# Interface changes in an antibody Fv against a Pirellulaceae thioredoxin

An exposed leucine, flanked by acidic side chains, marks the site studied here on a thioredoxin from Pirellulaceae. The binder is an antibody Fv.

Target sequence: MVKKISESAFEREVLDADVPVLVDFYANWCAPCRKMTPMLDKLMSEAKGRYKVVKVDTETESELATQYRVTTLPTLIVFTRGRAGKPLVGVQDKLTLMMALGLV

Starting design: VH: EVQLVESGGGLVQPGGSLRLSCAASGFTFSDYYMHWVRQAPGKGLEWVARIYPYTNYKNYADSVKGRFTISADTSKNTAYLQMNSLRAEDTAVYYCARRDRSLGPYGLDYWGQGTLVTVSS VL: DIQMTQSPSSLSASVGDRVTITCRASQDIEKYFAWYQQKPGKAPKLLIYSASKLQSGVPSRFSGSGSGTDFTLTISSLQPEDFATYYCQQGYNGKLTFGQGTKVEIK

Modelled complex:
């Protein structure tokens, strides 16, 4: 399962990571967010150390969501060497996320 | 060679404001976290704030949140600390320091010389 | 809130002595931990990062160990230039906390 992280862990788990990190900004009430769960779990299981997949609950981590201007859910952002990429707003397919991670 | 030079310290009355600068050279400024750490006379070290300039990601100590603002200008390789609503307990030498994002857990590998802020009525 | 408690507050030792300074975190911080040296009137200098990794340019007589809550700085053979105050620091929760310092005096 994709790991849920808090603001206190964001720097060490996302910004300091040596590999690209796909961050899924979600909320439990967000039905479109839940539709992506199986695909994100599979993408994580295929990582083999090449990237990470984590999720942030925007209801509990509201300051973090605000700092990245997340206003629509889901929003996914790939961080590479601590740098935020273009926000991917709305439901995404696997190919789009793999391209953002630099896999294809 | 890496250099961090703080400036902008001085004497200010309680409730006043001051802006500190940290001019950086000798490294790619936007690839490092920039920190402010202060030391009251005769006391230990207290972390104040940090910024990751590339993403403008900021965090603050609870004691200064709402009063201090950290910022950076990558075109000038400079970090700033805007200090508002100053109190006597803010009196300290203020150091800027950097952390390499890639070194892993949280070592501040280079520090400036510090600039003194005195808040006195 | 993660508190860092150093021990001892001060110590005196002779040149050549083995010196040990400890630091305890109020919760598990894994290896998000560093040691610094500060001489009077100077900025702190990083000695050890990630609990045990020696910073470039730091003499090999300095070493660090520990993980979780208990951390140790060791100076295997104290030199006259090692007179200083030493600080530990955690960075686990996105905020830095320093210990109160250990003053090392050389006899």
């Amino acid at each position: 399962m994709v790991k849920k992280i808090s603001e206190s862990a964001f720097e060490r788990e996302v910004l300091d990571a040596d590999v690209p990190v796909l961050v899924d900004f979600y909320a439990n009430w967000c039905a479109p967010c839940r539709k992506m769960t199986p695909m994100l779990d599979k993408l994580m299981s295929e990582a083999k150390g090449r990237y990470k997949v984590v999720k942030v609950d925007t209801e509990t981590e509201s300051e973090l969501a605000t700092q990245y201007r997340v206003t629509t859910l889901p929003t996914l952002i790939v961080f590479t060497r601590g740098r935020a990429g273009k926000p991917l707003v709305g439901v995404q397919d696997k190919l789009t996320l793999m391209m953002a991670l630099g896999l294809v | 060679e890496v250099q961090l030079v703080e400036s902008g310290g001085g004497l200010v009355q309680p409730g006043g404001s001051l802006r500190l600068s940290c001019a950086a050279s000798g490294f790619t400024f936007s690839d490092y976290y920039m920190h402010w750490v202060r030391q009251a006379p005769g006391k230990g070290l207290e972390w104040v704030a940090r910024i990751y300039p590339y993403t403008n990601y900021k965090n603050y100590a609870d004691s200064v949140k709402g009063r201090f603002t950290i910022s950076a200008d990558t075109s000038k390789n400079t970090a700033y600390l805007q200090m508002n609503s100053l109190r006597a307990e803010d009196t300290a030498v203020y150091y800027c320091a950097r952390r390499d994002r890639s070194l892993g857990p949280y070592g501040l590998d280079y520090w400036g010389q510090g600039t003194l802020v005195t808040v006195s009525s | 809130d993660i508190q860092m408690t150093q021990s001892p507050s001060s110590l005196s030792a002779s040149v050549g002595d083995r010196v040990t300074i400890t630091c305890r975190a109020s919760q598990d911080i894994e290896k998000y931990f560093a040691w610094y040296q500060q001489k009077p009137g100077k900025a702190p200098k990083l000695l050890i990062y990630s609990a045990s990794k020696l910073q470039s340019g730091v003499p090999s007589r300095f070493s660090g160990s520990g993980s979780g809550t208990d951390f140790t700085l060791t100076i295997s053979s104290l030199q006259p230039e090692d007179f200083a105050t030493y600080y530990c620091q955690q960075g686990y929760n996105g905020k830095l906390t320093f210990g109160q310092g250990t003053k090392v005096e050389i006899k």

All structures and binding outcomes are computational predictions rather than measurements. Numbering runs sequentially along each chain, and residues without a heavy-chain or light-chain label belong to the target. Each trial modifies the current lead, initially the starting design.

## CDR-L3, CDR-H2 and CDR-H3

Trial 1 makes light-chain Y92R, replacing a tyrosine that lies against target R12 and hydrogen-bonds to it through both side chain and backbone. The variant is predicted to bind worse and is set aside. No reliable pose emerges, but repulsion between the arginines is a plausible cause.

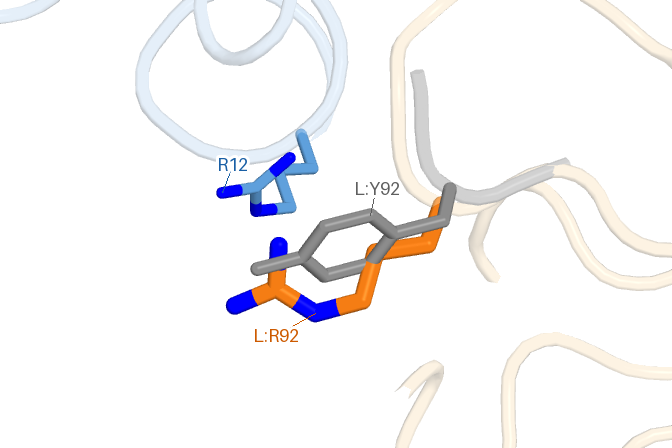
Light-chain Y92R beside target R12, with the old side chain in gray, the new one in orange and the target in blue. Only one of the repeated predictions is pictured each time, with dashes for its possible hydrogen bonds; the text counts only contacts that most of the models share.

Trial 2 combines heavy-chain Y57W + R101K. The tyrosine covers target F10, L15, L64, Q67 and Y68, while the arginine hydrogen-bonds to the backbone of L15, A17 and R81. Predicted affinity is far lower than for the current lead. The complex cannot be placed with confidence, and neither change can be blamed individually.

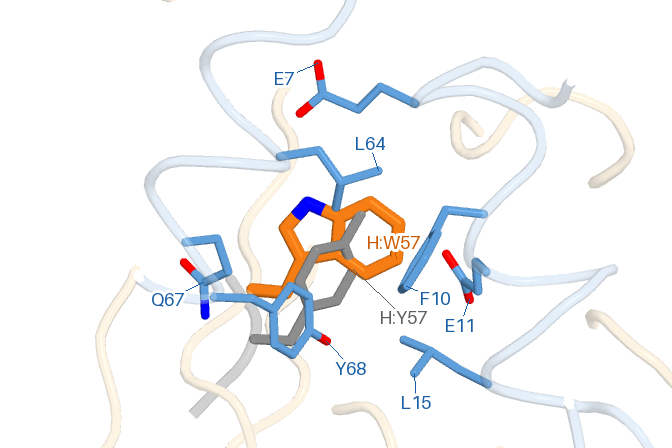
Heavy-chain Y57W among target F10, L15, L64, Q67 and Y68.

Trial 3 introduces heavy-chain G104K at a glycine that grazes target D16. Computed affinity rises, and the variant becomes the current lead. The lysine has no persistent partner in this model, so direct contacts do not explain the gain, although its charge may suit the acidic surface nearby.

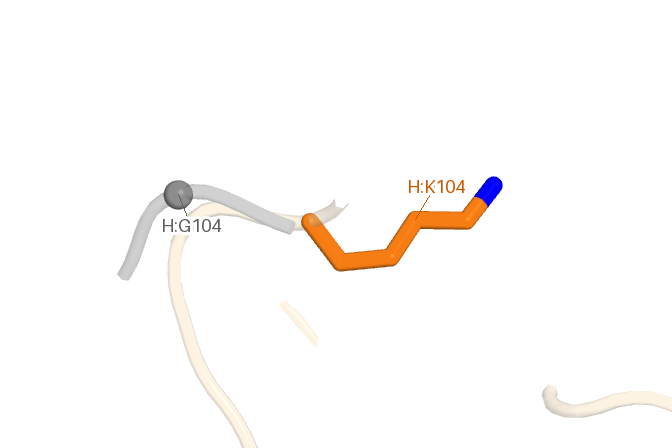
Heavy-chain G104K, with the old binder overlaid on the new pose and no target residue close enough to draw.

Trial 4 pairs heavy-chain Y54Q + light-chain N93D. The tyrosine rests on target R83, and the asparagine only brushes S8 and R12. Once both changes are made, the modelled interaction is greatly strengthened, and both are carried forward.

The glutamine stays against R83 and hydrogen-bonds to the A84 backbone, whereas the aspartate remains peripheral. Heavy-chain D31 gains a salt bridge to R83, and heavy-chain Y52 gains contact with L15 and a bond to the G82 backbone, though light-chain G94 loses its backbone bond to S8. A slimmer side chain may let neighbouring loops settle, but this trial alone cannot divide the credit.

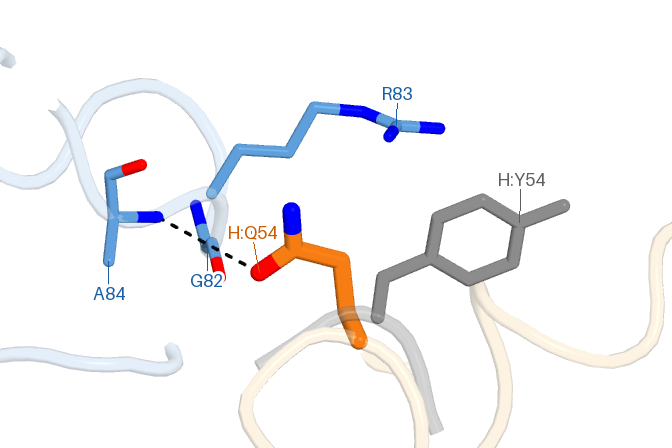
Heavy-chain Y54Q beside target G82, R83 and A84.

## CDR-H1 and the acidic patch

Trial 5 tests heavy-chain Y33T, removing a ring that sits against target E11 and L15 and a hydroxyl that bonds to D16. Predicted affinity turns out lower, so the tyrosine stays. Threonine scarcely reaches E11, and heavy-chain R101 loses its packing against L15 and D16. The short, branched side chain probably leaves this space underfilled.

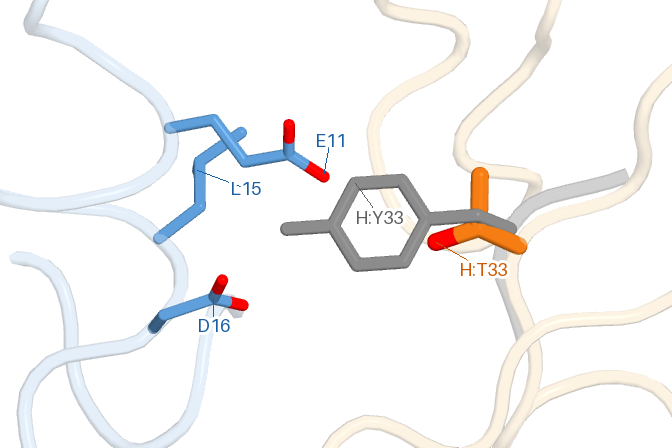
Heavy-chain Y33T facing target E11, L15 and D16.

Trial 6 replaces the same tyrosine through heavy-chain Y33H. Binding is predicted to be essentially unchanged, and the current lead is retained. Histidine keeps the contact with E11 but not those with L15 and D16, suggesting that a flat ring against E11 matters more than the hydroxyl.

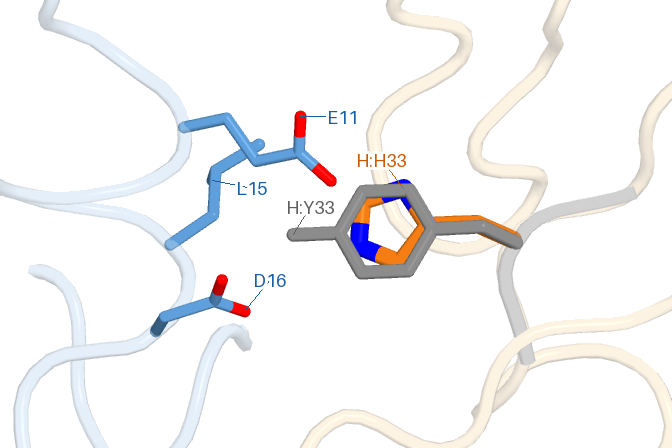
Heavy-chain Y33H facing target E11, L15 and D16.

## The hydrophobic patch and the R81–A84 loop

Trial 7 makes heavy-chain Y57R. In the current lead, this tyrosine spans target F10, L15, L64, Q67 and Y68 and hydrogen-bonds to E7. The variant is expected to bind far worse. Arginine touches L15 and bonds to Q67 but leaves the rest uncovered, while heavy-chain Y33 and Y52 lose contact with L15. A flexible, charged side chain appears to be a poor substitute for a ring on this largely nonpolar surface.

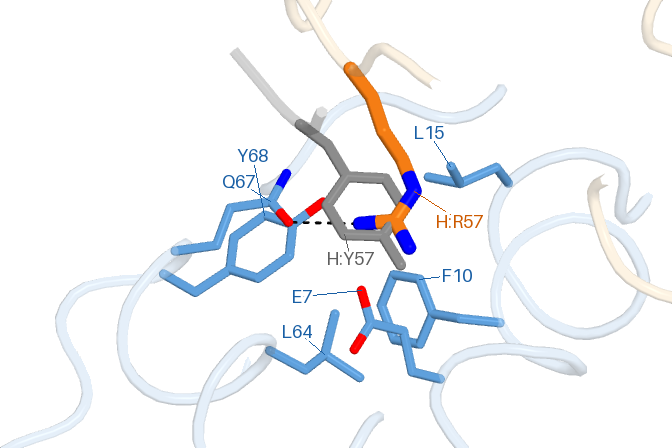
Heavy-chain Y57R among target E7, F10, L15, L64, Q67 and Y68.

Trial 8 introduces heavy-chain T55Y, where threonine nestles against target Y68 and hydrogen-bonds to it. Computed affinity is far lower than for the current lead. There is no dependable pose to inspect, but the much larger ring may crowd the space between Y68 and the adjacent target loop.

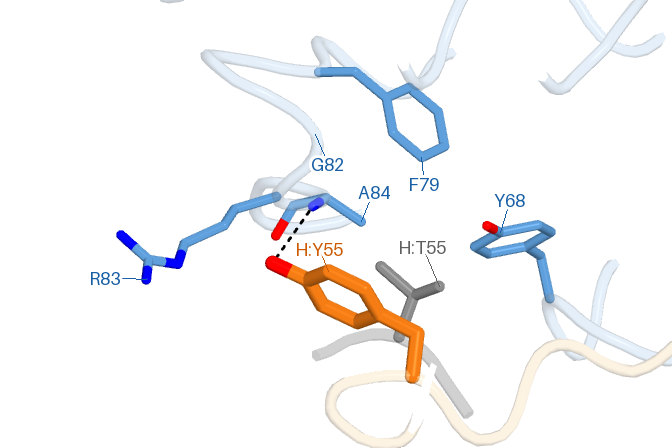
Heavy-chain T55Y near target Y68, F79, G82, R83 and A84.

Trial 9 tests heavy-chain D31L at an aspartate that forms a salt bridge with target R83. Predicted affinity stays about level, and the change is not adopted. Leucine leans on R83 instead, so nonpolar contact may compensate for the missing charge pair.

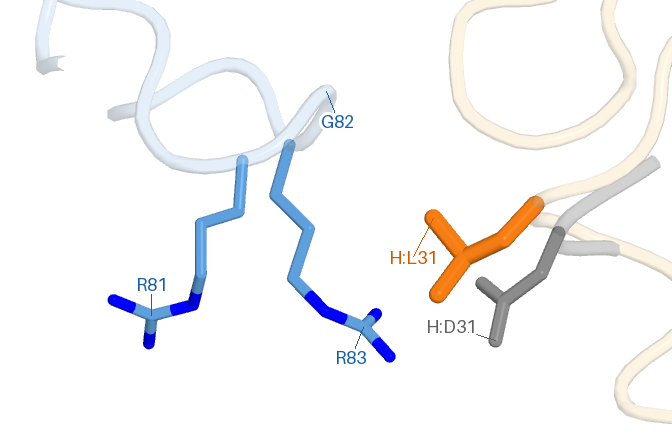
Heavy-chain D31L beside target R81, G82 and R83.

Trial 10 makes heavy-chain R101V. The arginine bonds to the backbone of target L15, A17 and R81 and lies against L15, D16 and R81. With valine in place, the modelled interaction is severely undermined. Only glancing contacts remain at this position, probably because valine has neither the reach nor the hydrogen-bond donors to engage those backbone carbonyls.

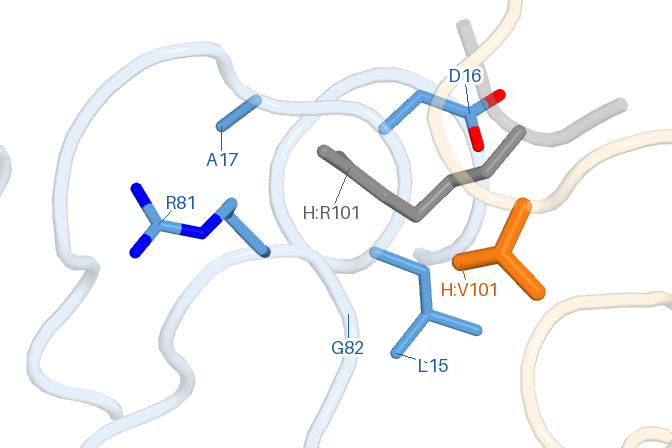
Heavy-chain R101V among target L15, D16, A17, R81 and G82.

## The loops around E11, R12 and L15

Trial 11 introduces heavy-chain Y106G, removing a tyrosine that only skims target E11. Predicted affinity turns out higher, and this variant becomes the current lead. Glycine makes no lasting contact itself, but heavy-chain P105 now meets E11, heavy-chain Y33 presses against D16, and light-chain G94 regains its backbone bond to S8. Heavy-chain R101 gives up some packing. Removing an underused ring may let its neighbours approach more closely.

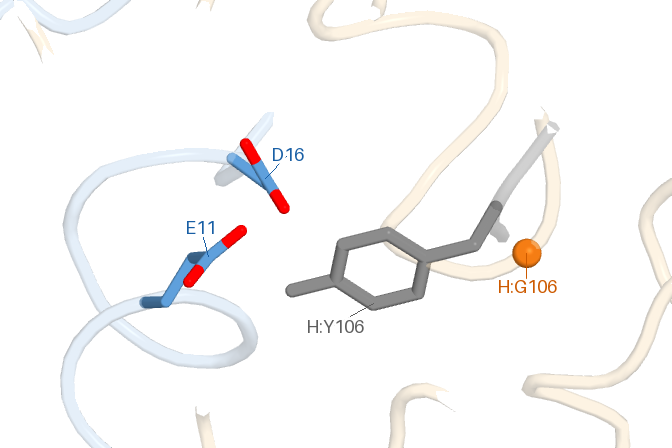
Heavy-chain Y106G near target E11 and D16.

Trial 12 tests heavy-chain Y52F at a tyrosine that contacts target L15 and G82 and bonds to the G82 backbone. Binding is predicted to weaken. Phenylalanine keeps the packing but cannot form the hydrogen bond, and the salt bridge from heavy-chain D31 to R83 also disappears. The hydroxyl probably helps align the binder with this target loop.

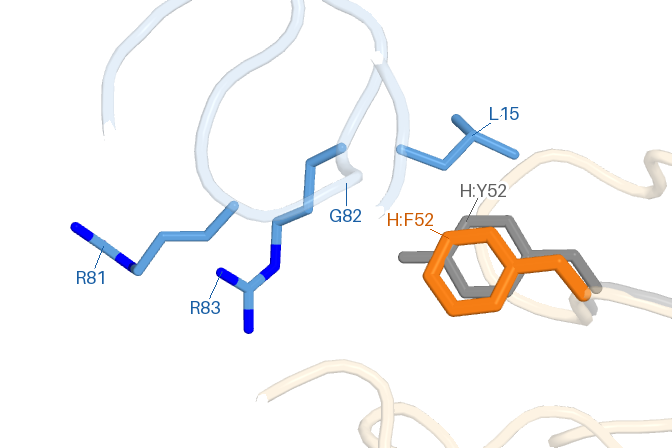
Heavy-chain Y52F beside target L15, R81, G82 and R83.

Trial 13 makes light-chain F33L at a CDR-L1 position with no sustained target contact. The variant is predicted to bind about as well as the current lead and is not kept. Leucine likewise stays off the target, which may explain the tolerance, although the bond from light-chain G94 to S8 is lost.

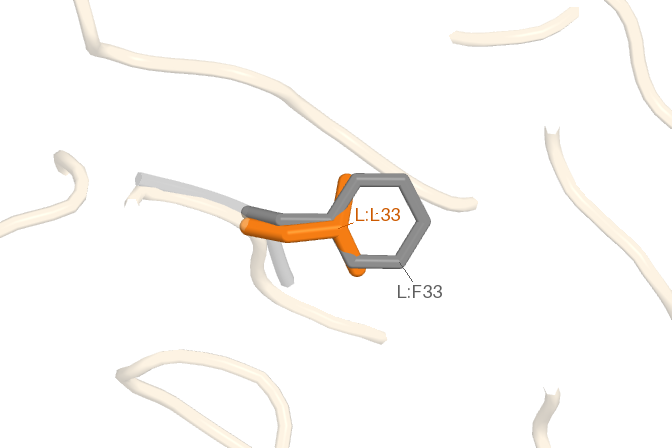
Light-chain F33L, with no target residue near enough to draw.

Trial 14 combines heavy-chain R101Y + light-chain Y92Q. The arginine bonds to the backbone of target L15 and A17 and rests on R81 and G82, while the tyrosine holds R12. Computed affinity is far lower, and no trustworthy pose results. Both positions have fared poorly under single changes, so either or both could be responsible.

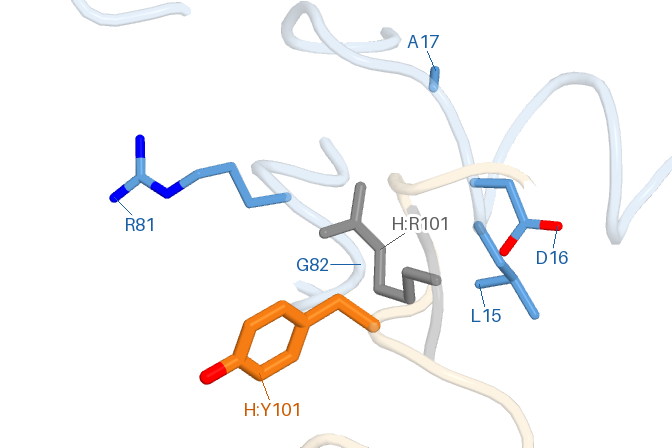
Heavy-chain R101Y, overlaid on the earlier design's pose, near target L15, D16, A17, R81 and G82.

## The CDR-H2 and CDR-H1 surface

Trial 15 applies heavy-chain Y57R to the current lead, whose tyrosine still covers target F10, L15, L64, Q67 and Y68. Predicted affinity falls sharply. Arginine forms a salt bridge with E7, bonds to Q67 and touches F10, but abandons L15, L64 and Y68. Heavy-chain Y52, T55 and K58 also lose hydrogen bonds. The new polar contacts apparently cannot replace broad aromatic coverage.

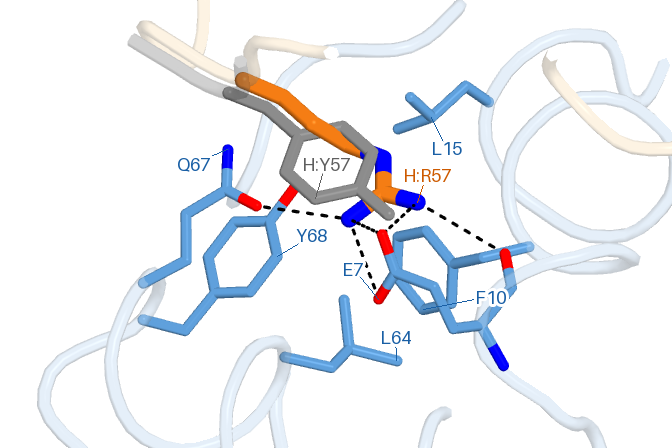
Heavy-chain Y57R facing target E7, F10, L15, L64, Q67 and Y68.

Trial 16 makes heavy-chain Q54Y, returning the starting residue to a position where glutamine lies along target R83 and hydrogen-bonds to it. The modelled interaction is greatly weakened. Tyrosine still touches R83, but the heavy-chain D31 salt bridge and heavy-chain Y52 contacts acquired in trial 4 vanish. Because light-chain D93 remains, this supports glutamine as an important source of that earlier gain.

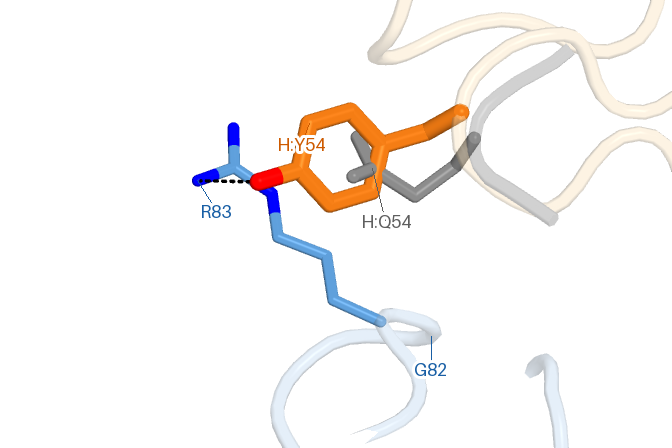
Heavy-chain Q54Y beside target G82 and R83.

Trial 17 tests heavy-chain Y33I, where tyrosine now rests against target E11, L15 and D16 and bonds to D16. Predicted affinity turns out far lower. Isoleucine makes no stable contact, and heavy-chain Y52 trades G82 for E11. As with threonine, a branched side chain seems unable to stand in for a flat ring.

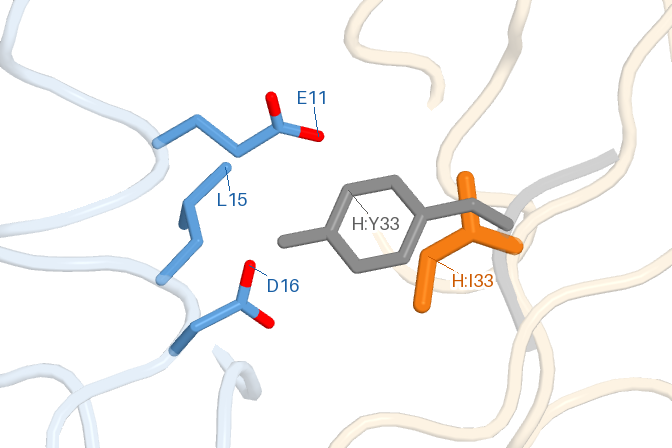
Heavy-chain Y33I facing target E11, L15 and D16.

## The whole interface

The best design is the trial 11 variant, carrying heavy-chain Y54Q + G104K + Y106G and light-chain N93D. It is predicted to bind far better than the starting design. In its confidently modelled interface, heavy-chain K104 forms a salt bridge with target D18 and bonds to the D16 backbone.

Final design: VH: EVQLVESGGGLVQPGGSLRLSCAASGFTFSDYYMHWVRQAPGKGLEWVARIYPQTNYKNYADSVKGRFTISADTSKNTAYLQMNSLRAEDTAVYYCARRDRSLKPGGLDYWGQGTLVTVSS VL: DIQMTQSPSSLSASVGDRVTITCRASQDIEKYFAWYQQKPGKAPKLLIYSASKLQSGVPSRFSGSGSGTDFTLTISSLQPEDFATYYCQQGYDGKLTFGQGTKVEIK

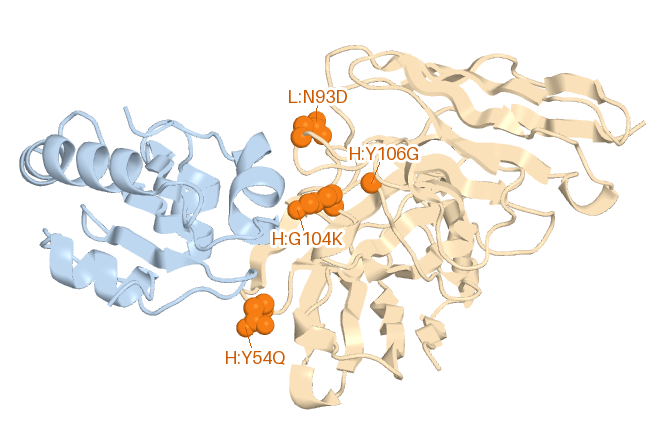
The final complex, with the target in pale blue, the binder in pale orange and side chains that differ from the start as orange spheres.

The predictions favor aromatic rings around target L15: heavy-chain Y57 across the hydrophobic patch, heavy-chain Y52 with its hydroxyl on the G82 backbone, and tyrosine or histidine at heavy-chain 33 against E11. They also favor heavy-chain R101 for reaching backbone carbonyls and light-chain Y92 against R12. Heavy-chain R50, R99 and K104 complement the acidic E11, D16 and D18, although the two arginines remain untested.

Nearby, the models prefer modest size, with glutamine at heavy-chain 54, threonine at heavy-chain 55 and glycine at heavy-chain 106. Heavy-chain 31 and light-chain 33 tolerate leucine. The predictions argue against tyrosine at heavy-chain 54, 55 or 106, β-branched residues at heavy-chain 33 or 101, and arginine facing either the hydrophobic patch or target R12.